Our starting design is a 93-residue helical minibinder that lies across the strands and a helix of its target, a DUF3622 domain-containing protein.

The target's sequence: MSENKKFTIRLTEKRNGWSAEIIRQVTSRRTVVSKREMGFESQELAQAWADKELAGFIENQAKRNERKAEARAAKAAAAVVSEE

The binder's starting sequence: SEEEEVLLEIYEMLERYIQQFHNGEEIDAIGFLKLVKVFVKLRKEFRKVVIKMLRKSGKFAEDDIEEVADSKLETMANVLEEILEDLEEEENN

Every structure and outcome here is computed by a prediction model, and none is measured in an assay.

The binder's third helix runs along target strand residues V32 to M38, then presents acidic side chains to target R24 and K68. The end of its first helix and the following loop meet target F57, N60, R64 and R67, while another loop reaches target R15 and E37. Each mutant is built on the best design so far, the incumbent, and judged against it. Residues belong to the binder unless I assign them to the target.

We begin with S71L, in the third helix, where serine hydrogen-bonds to target R36. Compared with the starting design, it is predicted to enhance affinity. Leucine makes a backbone hydrogen bond to target R36 and rests against both that arginine and target M38, so added nonpolar contact probably helps. This mutant becomes the incumbent.

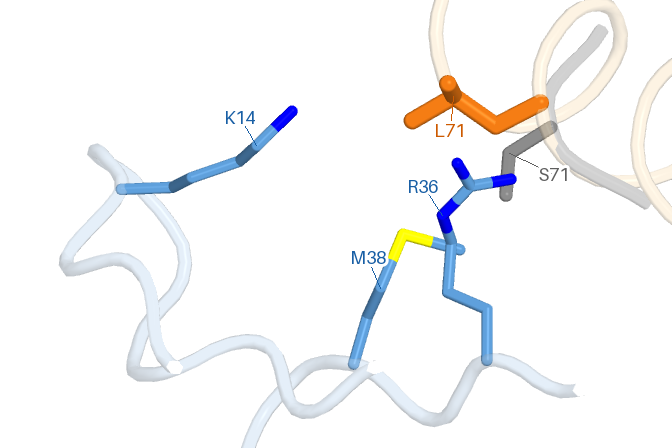
S71L beside target K14, R36 and M38, with the old side chain gray, the new one orange and target residues blue. These views use one predicted model apiece and draw its polar contacts as dashes; some don't hold up in repeat predictions, and the text doesn't count them.

Next comes H22F+D63N+E81Q+E82D. H22 touches target K35, F57 and N60, D63 grazes target R15, E81 pairs with target R30, and E82 engages target R24 and S34. What follows for predicted binding is severe impairment. The model cannot place this mutant reliably, so contacts cannot tell us which replacement is responsible.

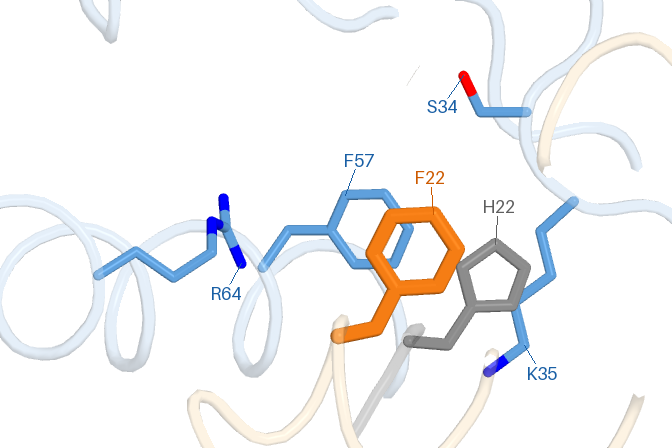
H22F, with target S34, K35, F57 and R64.

L71P+N78T changes the new leucine and an asparagine that touches target V32 and hydrogen-bonds to the backbone of target V33. This mutant is expected to bind about equally well, so the incumbent stays. Proline keeps leucine's contacts, while threonine loses the hydrogen bond. Contacts gained and lost elsewhere may balance out.

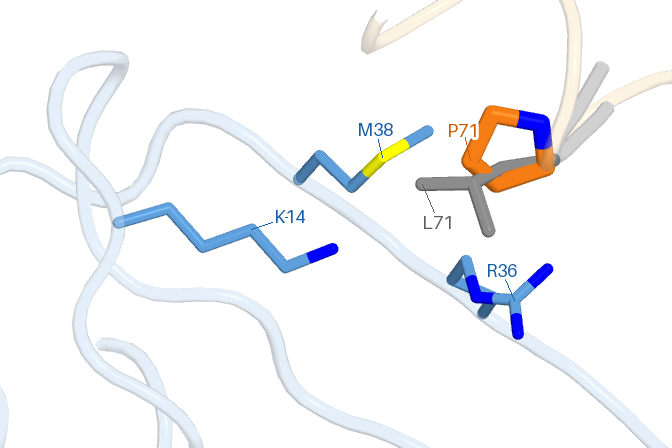
L71P, with target K14, R36 and M38.

V36A trims a second-helix residue that has no lasting contact with the target. The prediction classes it as affinity-preserving. Alanine makes no lasting contact either, which probably explains the tie, and it is not kept.

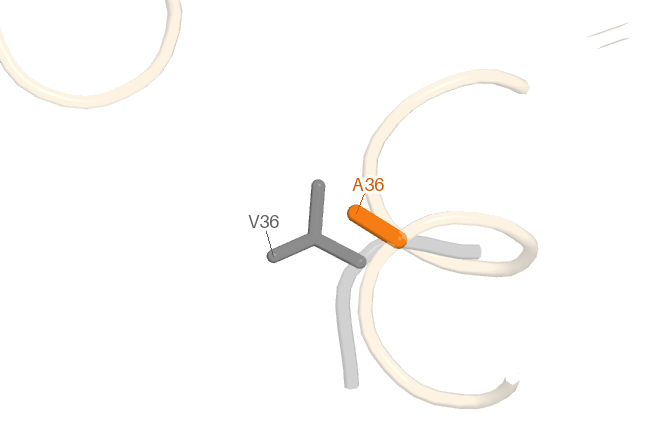
V36A, with no target residue near enough to draw.

In D63Y+V79N, we replace the loop aspartate that grazes target R15 and a third-helix valine resting on target S34. The predicted effect on binding is a large improvement, and both replacements carry forward. Tyrosine lies against target N16 and M38 and hydrogen-bonds to the backbone of target G39, while asparagine bonds to the backbone of target S34. Together these plausibly outweigh the lost salt bridges to target K14 and R15.

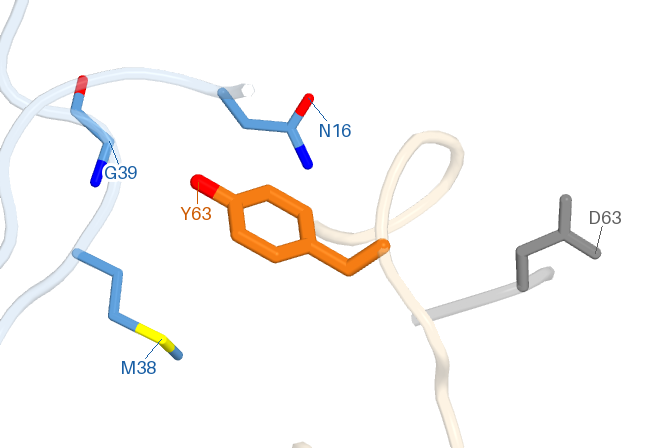
D63Y, with target N16, M38 and G39 and the old binder laid onto the new pose.

V40A+E82W alters a second-helix valine with no steady target partner and a glutamate now paired with target R24 and R64. In the model, this renders the binder neither more nor less potent, and we keep the incumbent. Tryptophan nestles among target F7, R24, S34 and F57, perhaps repaying the lost salt bridges with buried surface.

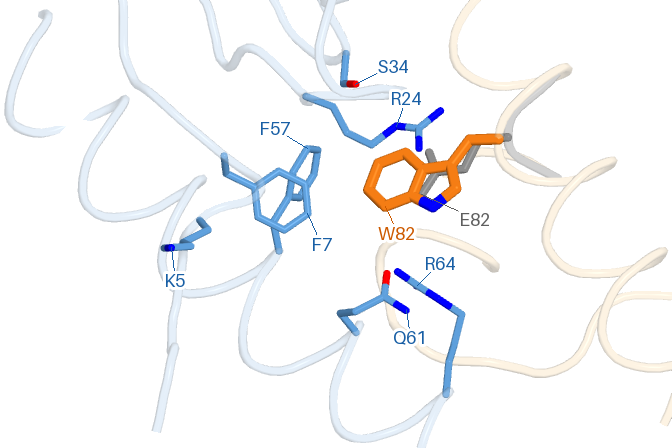
E82W amid target K5, F7, R24, S34, F57, Q61 and R64.

Now consider F60Y+L71E+E82Y+E89D. Loop residue F60 touches target M38, L71 touches target R36, E82 pairs with target R24 and R64, and E89 with target K68. Against the incumbent, this set is predicted to reduce affinity. Y82 trades the salt bridges for contact with target F7 and Q61, while the others keep their partners. Losing leucine's nonpolar side chain may contribute.

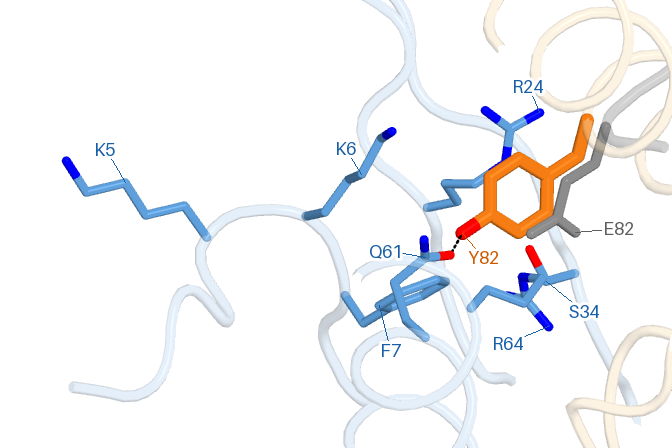
E82Y amid target K5, K6, F7, R24, S34, Q61 and R64.

The binder is next changed by F21M+F60Y+Y63A+D86L. F21 leans on target R64, F60 and Y63 share target M38, and D86 pairs with target K68. Modelled binding is impaired. Alanine loses tyrosine's contacts, methionine keeps only a backbone hydrogen bond, and leucine exchanges a salt bridge for contact with target R64. Any of these losses could matter.

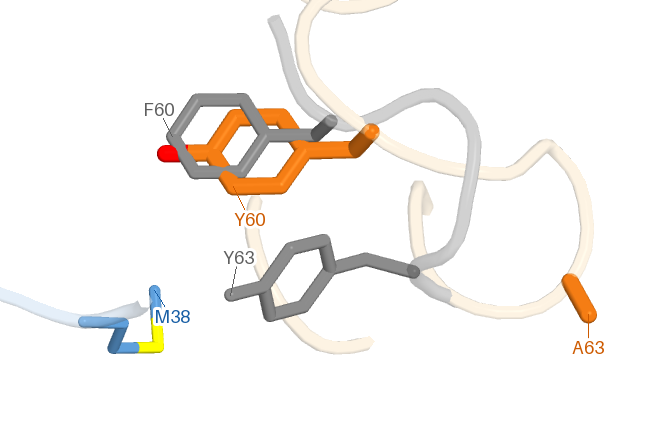
Y63A and F60Y, with target M38 and the old binder laid onto the new pose.

F21Y+T75L replaces the ring on target R64 and a third-helix threonine that hydrogen-bonds to target R36. This mutant is expected to bind worse. Tyrosine preserves the ring's contacts, while leucine spreads over target V33, S34 and K35 without the hydrogen bond. That bond may be worth more than the added packing, though neither replacement is tested alone.

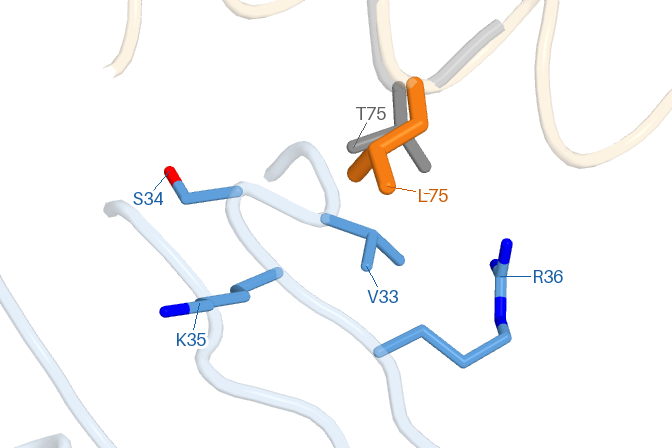
T75L, with target V33, S34, K35 and R36.

Y63K+L71E+E89Q+E90K changes the tyrosine on target N16 and M38, the leucine on target R36, and two glutamates on target K68. The prediction marks it as strongly affinity-lowering. E71 gains salt bridges to target K14 and R36, but K63 sits beside target R15 and K90 scarcely reaches target K68. Repulsion between positive charges and the missing ring are likely costs.

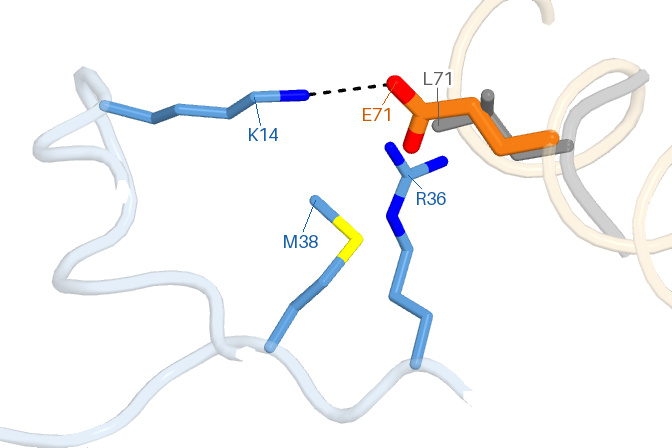
L71E, with target K14, R36 and M38.

Take H22N+N23D+L71V+D86E. H22 contacts target F57 and N60, N23 brushes target N60 and K63, and L71 and D86 meet target R36 and K68, respectively. The computed effect on binding is a large reduction. No dependable arrangement of the complex emerges, leaving the cause open.

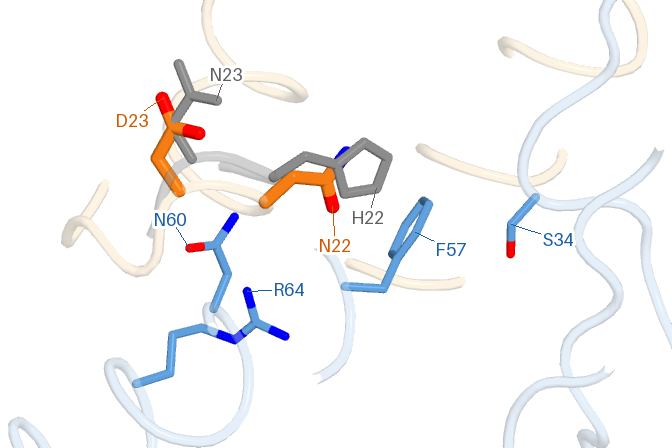
H22N and N23D, with target S34, F57, N60 and R64.

L71E+N79V replaces the leucine on target R36 and the asparagine bonded to the backbone of target S34. The pair is predicted to make the binder less potent. Glutamate adds a salt bridge to target R36, and valine touches target S34 without the hydrogen bond. Either that bond matters, or glutamate suits position 71 less well than leucine, or both.

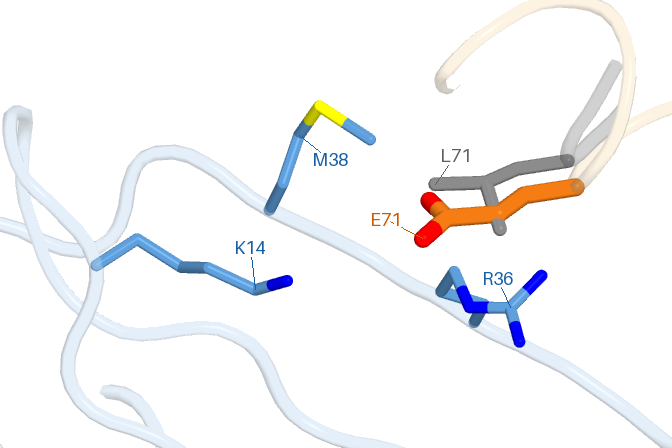
L71E beside target K14, R36 and M38.

F60Y now comes alone, altering the ring against target M38. It is predicted to preserve affinity and is not adopted. Tyrosine makes the same contact, which suggests that the earlier mutants containing it suffer from their other replacements.

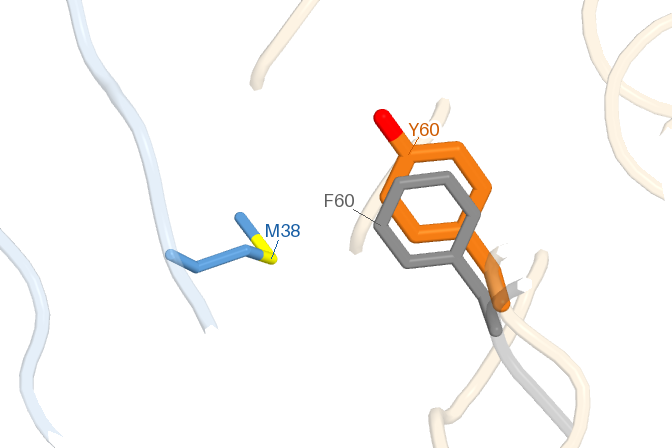
F60Y beside target M38.

In I10A+H22A+Y63E+D86E, first-helix I10 has no steady target partner, H22 rests on target F57, Y63 on target N16 and M38, and D86 pairs with target K68. What follows in the model is severely impaired binding. E63 pairs with target R15, and E86 with target K5 and K68, but both rings' packing is gone. Salt bridges seem a poor substitute, and I10A might also loosen the binder's fold.

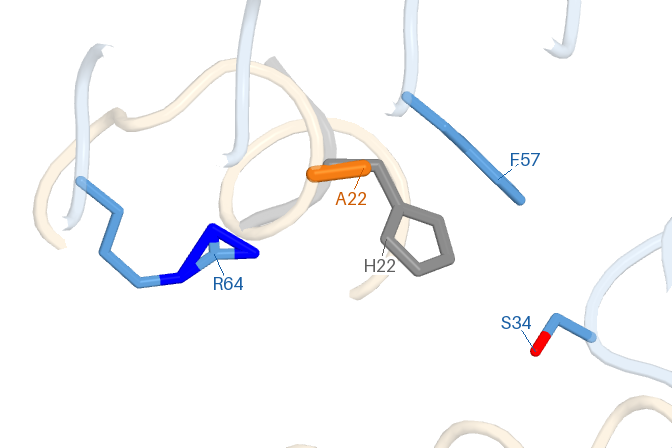
H22A, with target S34, F57 and R64.

E62L changes a loop residue whose backbone hydrogen-bonds to target N16. The mutant is expected to bind about equally well and is set aside. Leucine keeps the bond, presumably because it does not depend on glutamate's side chain.

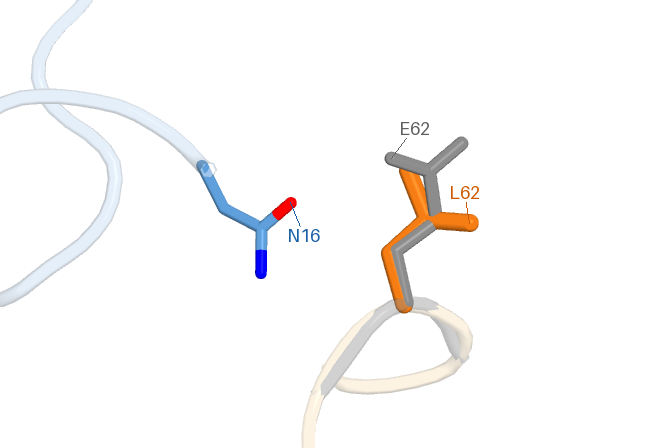
E62L beside target N16.

With K59R+E62M+N78L+E81I, we alter a loop lysine that brushes target E37, the glutamate at target N16, the asparagine on target V32 and V33, and the glutamate paired with target R30. This set is computed to be strongly affinity-lowering. Its placement is too uncertain to read contacts from, though removing polar partners for the target's strand is one possible cause.

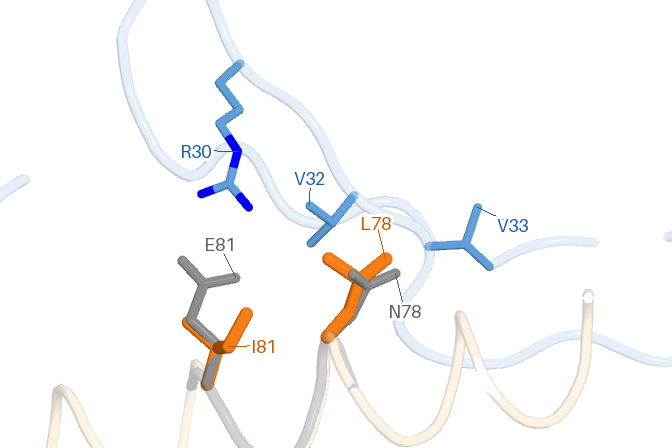
N78L and E81I, with target R30, V32 and V33 and the mutant laid onto the earlier design's pose.

Y63F+N78T+D86E+E89D changes the residues bonded to the target's backbone at G39 and V33, along with two acids paired with target K68. The predicted effect on binding is a large reduction. Both hydrogen bonds vanish, the ring at 63 leaves target M38, and D89 loses steady contact, although E86 gains target R64. Even these conservative replacements may together spoil a precise fit.

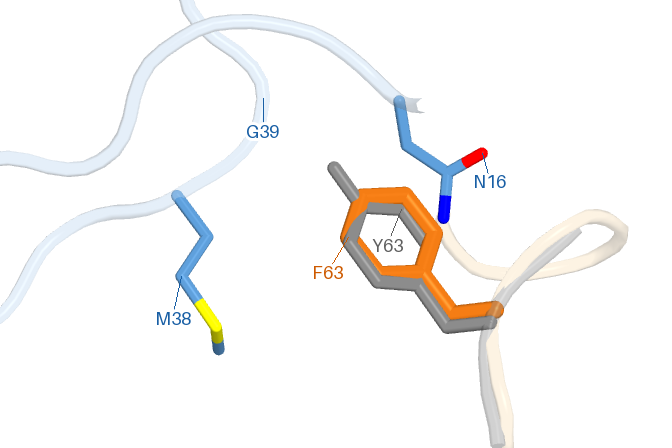
Y63F, with target N16, M38 and G39.

G24Q+E90Q replaces a loop glycine whose backbone bonds to target R67 and the glutamate lying against target K68. This renders the binder less potent in the prediction. Q24 adds contacts with target N60 and K63, but E26 loses its salt bridge to target R67, and Q90 lets go of target K68. The losses apparently outweigh the gains.

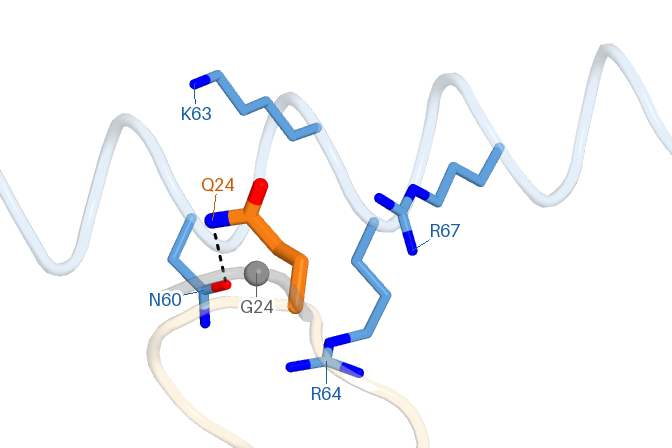
G24Q, with target N60, K63, R64 and R67.

Now take K59R+E62G+E82W+E89D. K59 brushes target E37, E62 bonds to target N16, E82 pairs with target R24 and R64, and E89 with target K68. This set is predicted to enhance affinity and becomes the incumbent. Arginine forms a salt bridge with target E37 and hydrogen-bonds to the backbone of target M38, while glycine's backbone bonds to target R15. Tryptophan again settles among target F7, R24, S34 and F57, D89 keeps its salt bridge, and E74 gains one with target R36. Since E82W only ties when paired with V40A, the loop replacements may contribute, but no mutant isolates them.

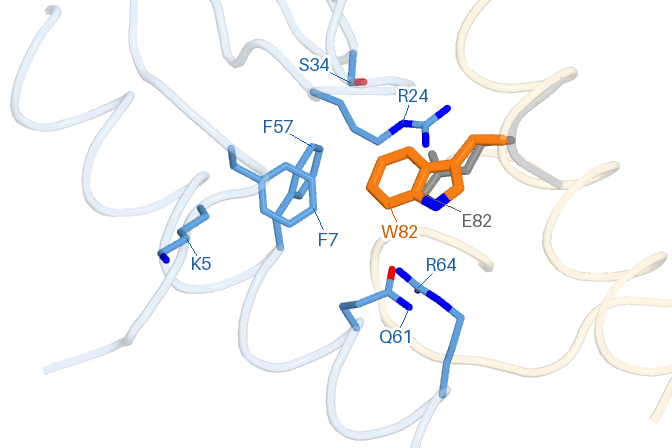
E82W, with target K5, F7, R24, S34, F57, Q61 and R64.

That mutant is the best overall. It carries K59R+E62G+D63Y+S71L+V79N+E82W+E89D, has a confidently modelled interface, and is predicted to bind far better than the start.

Its sequence: SEEEEVLLEIYEMLERYIQQFHNGEEIDAIGFLKLVKVFVKLRKEFRKVVIKMLRKSGRFAGYDIEEVADLKLETMANNLEWILEDLEDEENN

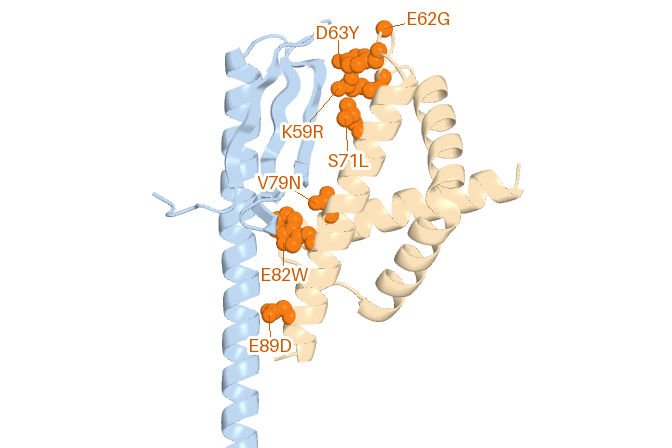
The final complex, with the target pale blue, the binder pale orange and side chains that differ from the start as orange spheres.

So what does this target want? Along its strands, the predictions favor nonpolar contact combined with hydrogen bonds to its backbone. That means tyrosine at binder position 63 and an aromatic ring at 60 around target M38, leucine at 71 and threonine at 75 against target R36, and asparagines at 78 and 79 for the backbone of target V33 and S34. The best combination also puts arginine at 59 beside target E37 and tryptophan at 82 against target F7 and F57.

Along the target's helix, the predictions favor keeping F21, H22 and G24, with acids at 26, 86, 89 and 90 facing target R67 and K68. Acids at 81 and 85 likewise match target R30 and R24. Mutants that replace H22 or Y63, put glutamate at 71, or bring lysines toward the target's positive residues all fare worse in the model, though always with other replacements alongside. The predictions also caution against trading a well-placed ring or hydrogen bond for extra salt bridges, even on so positively charged a surface.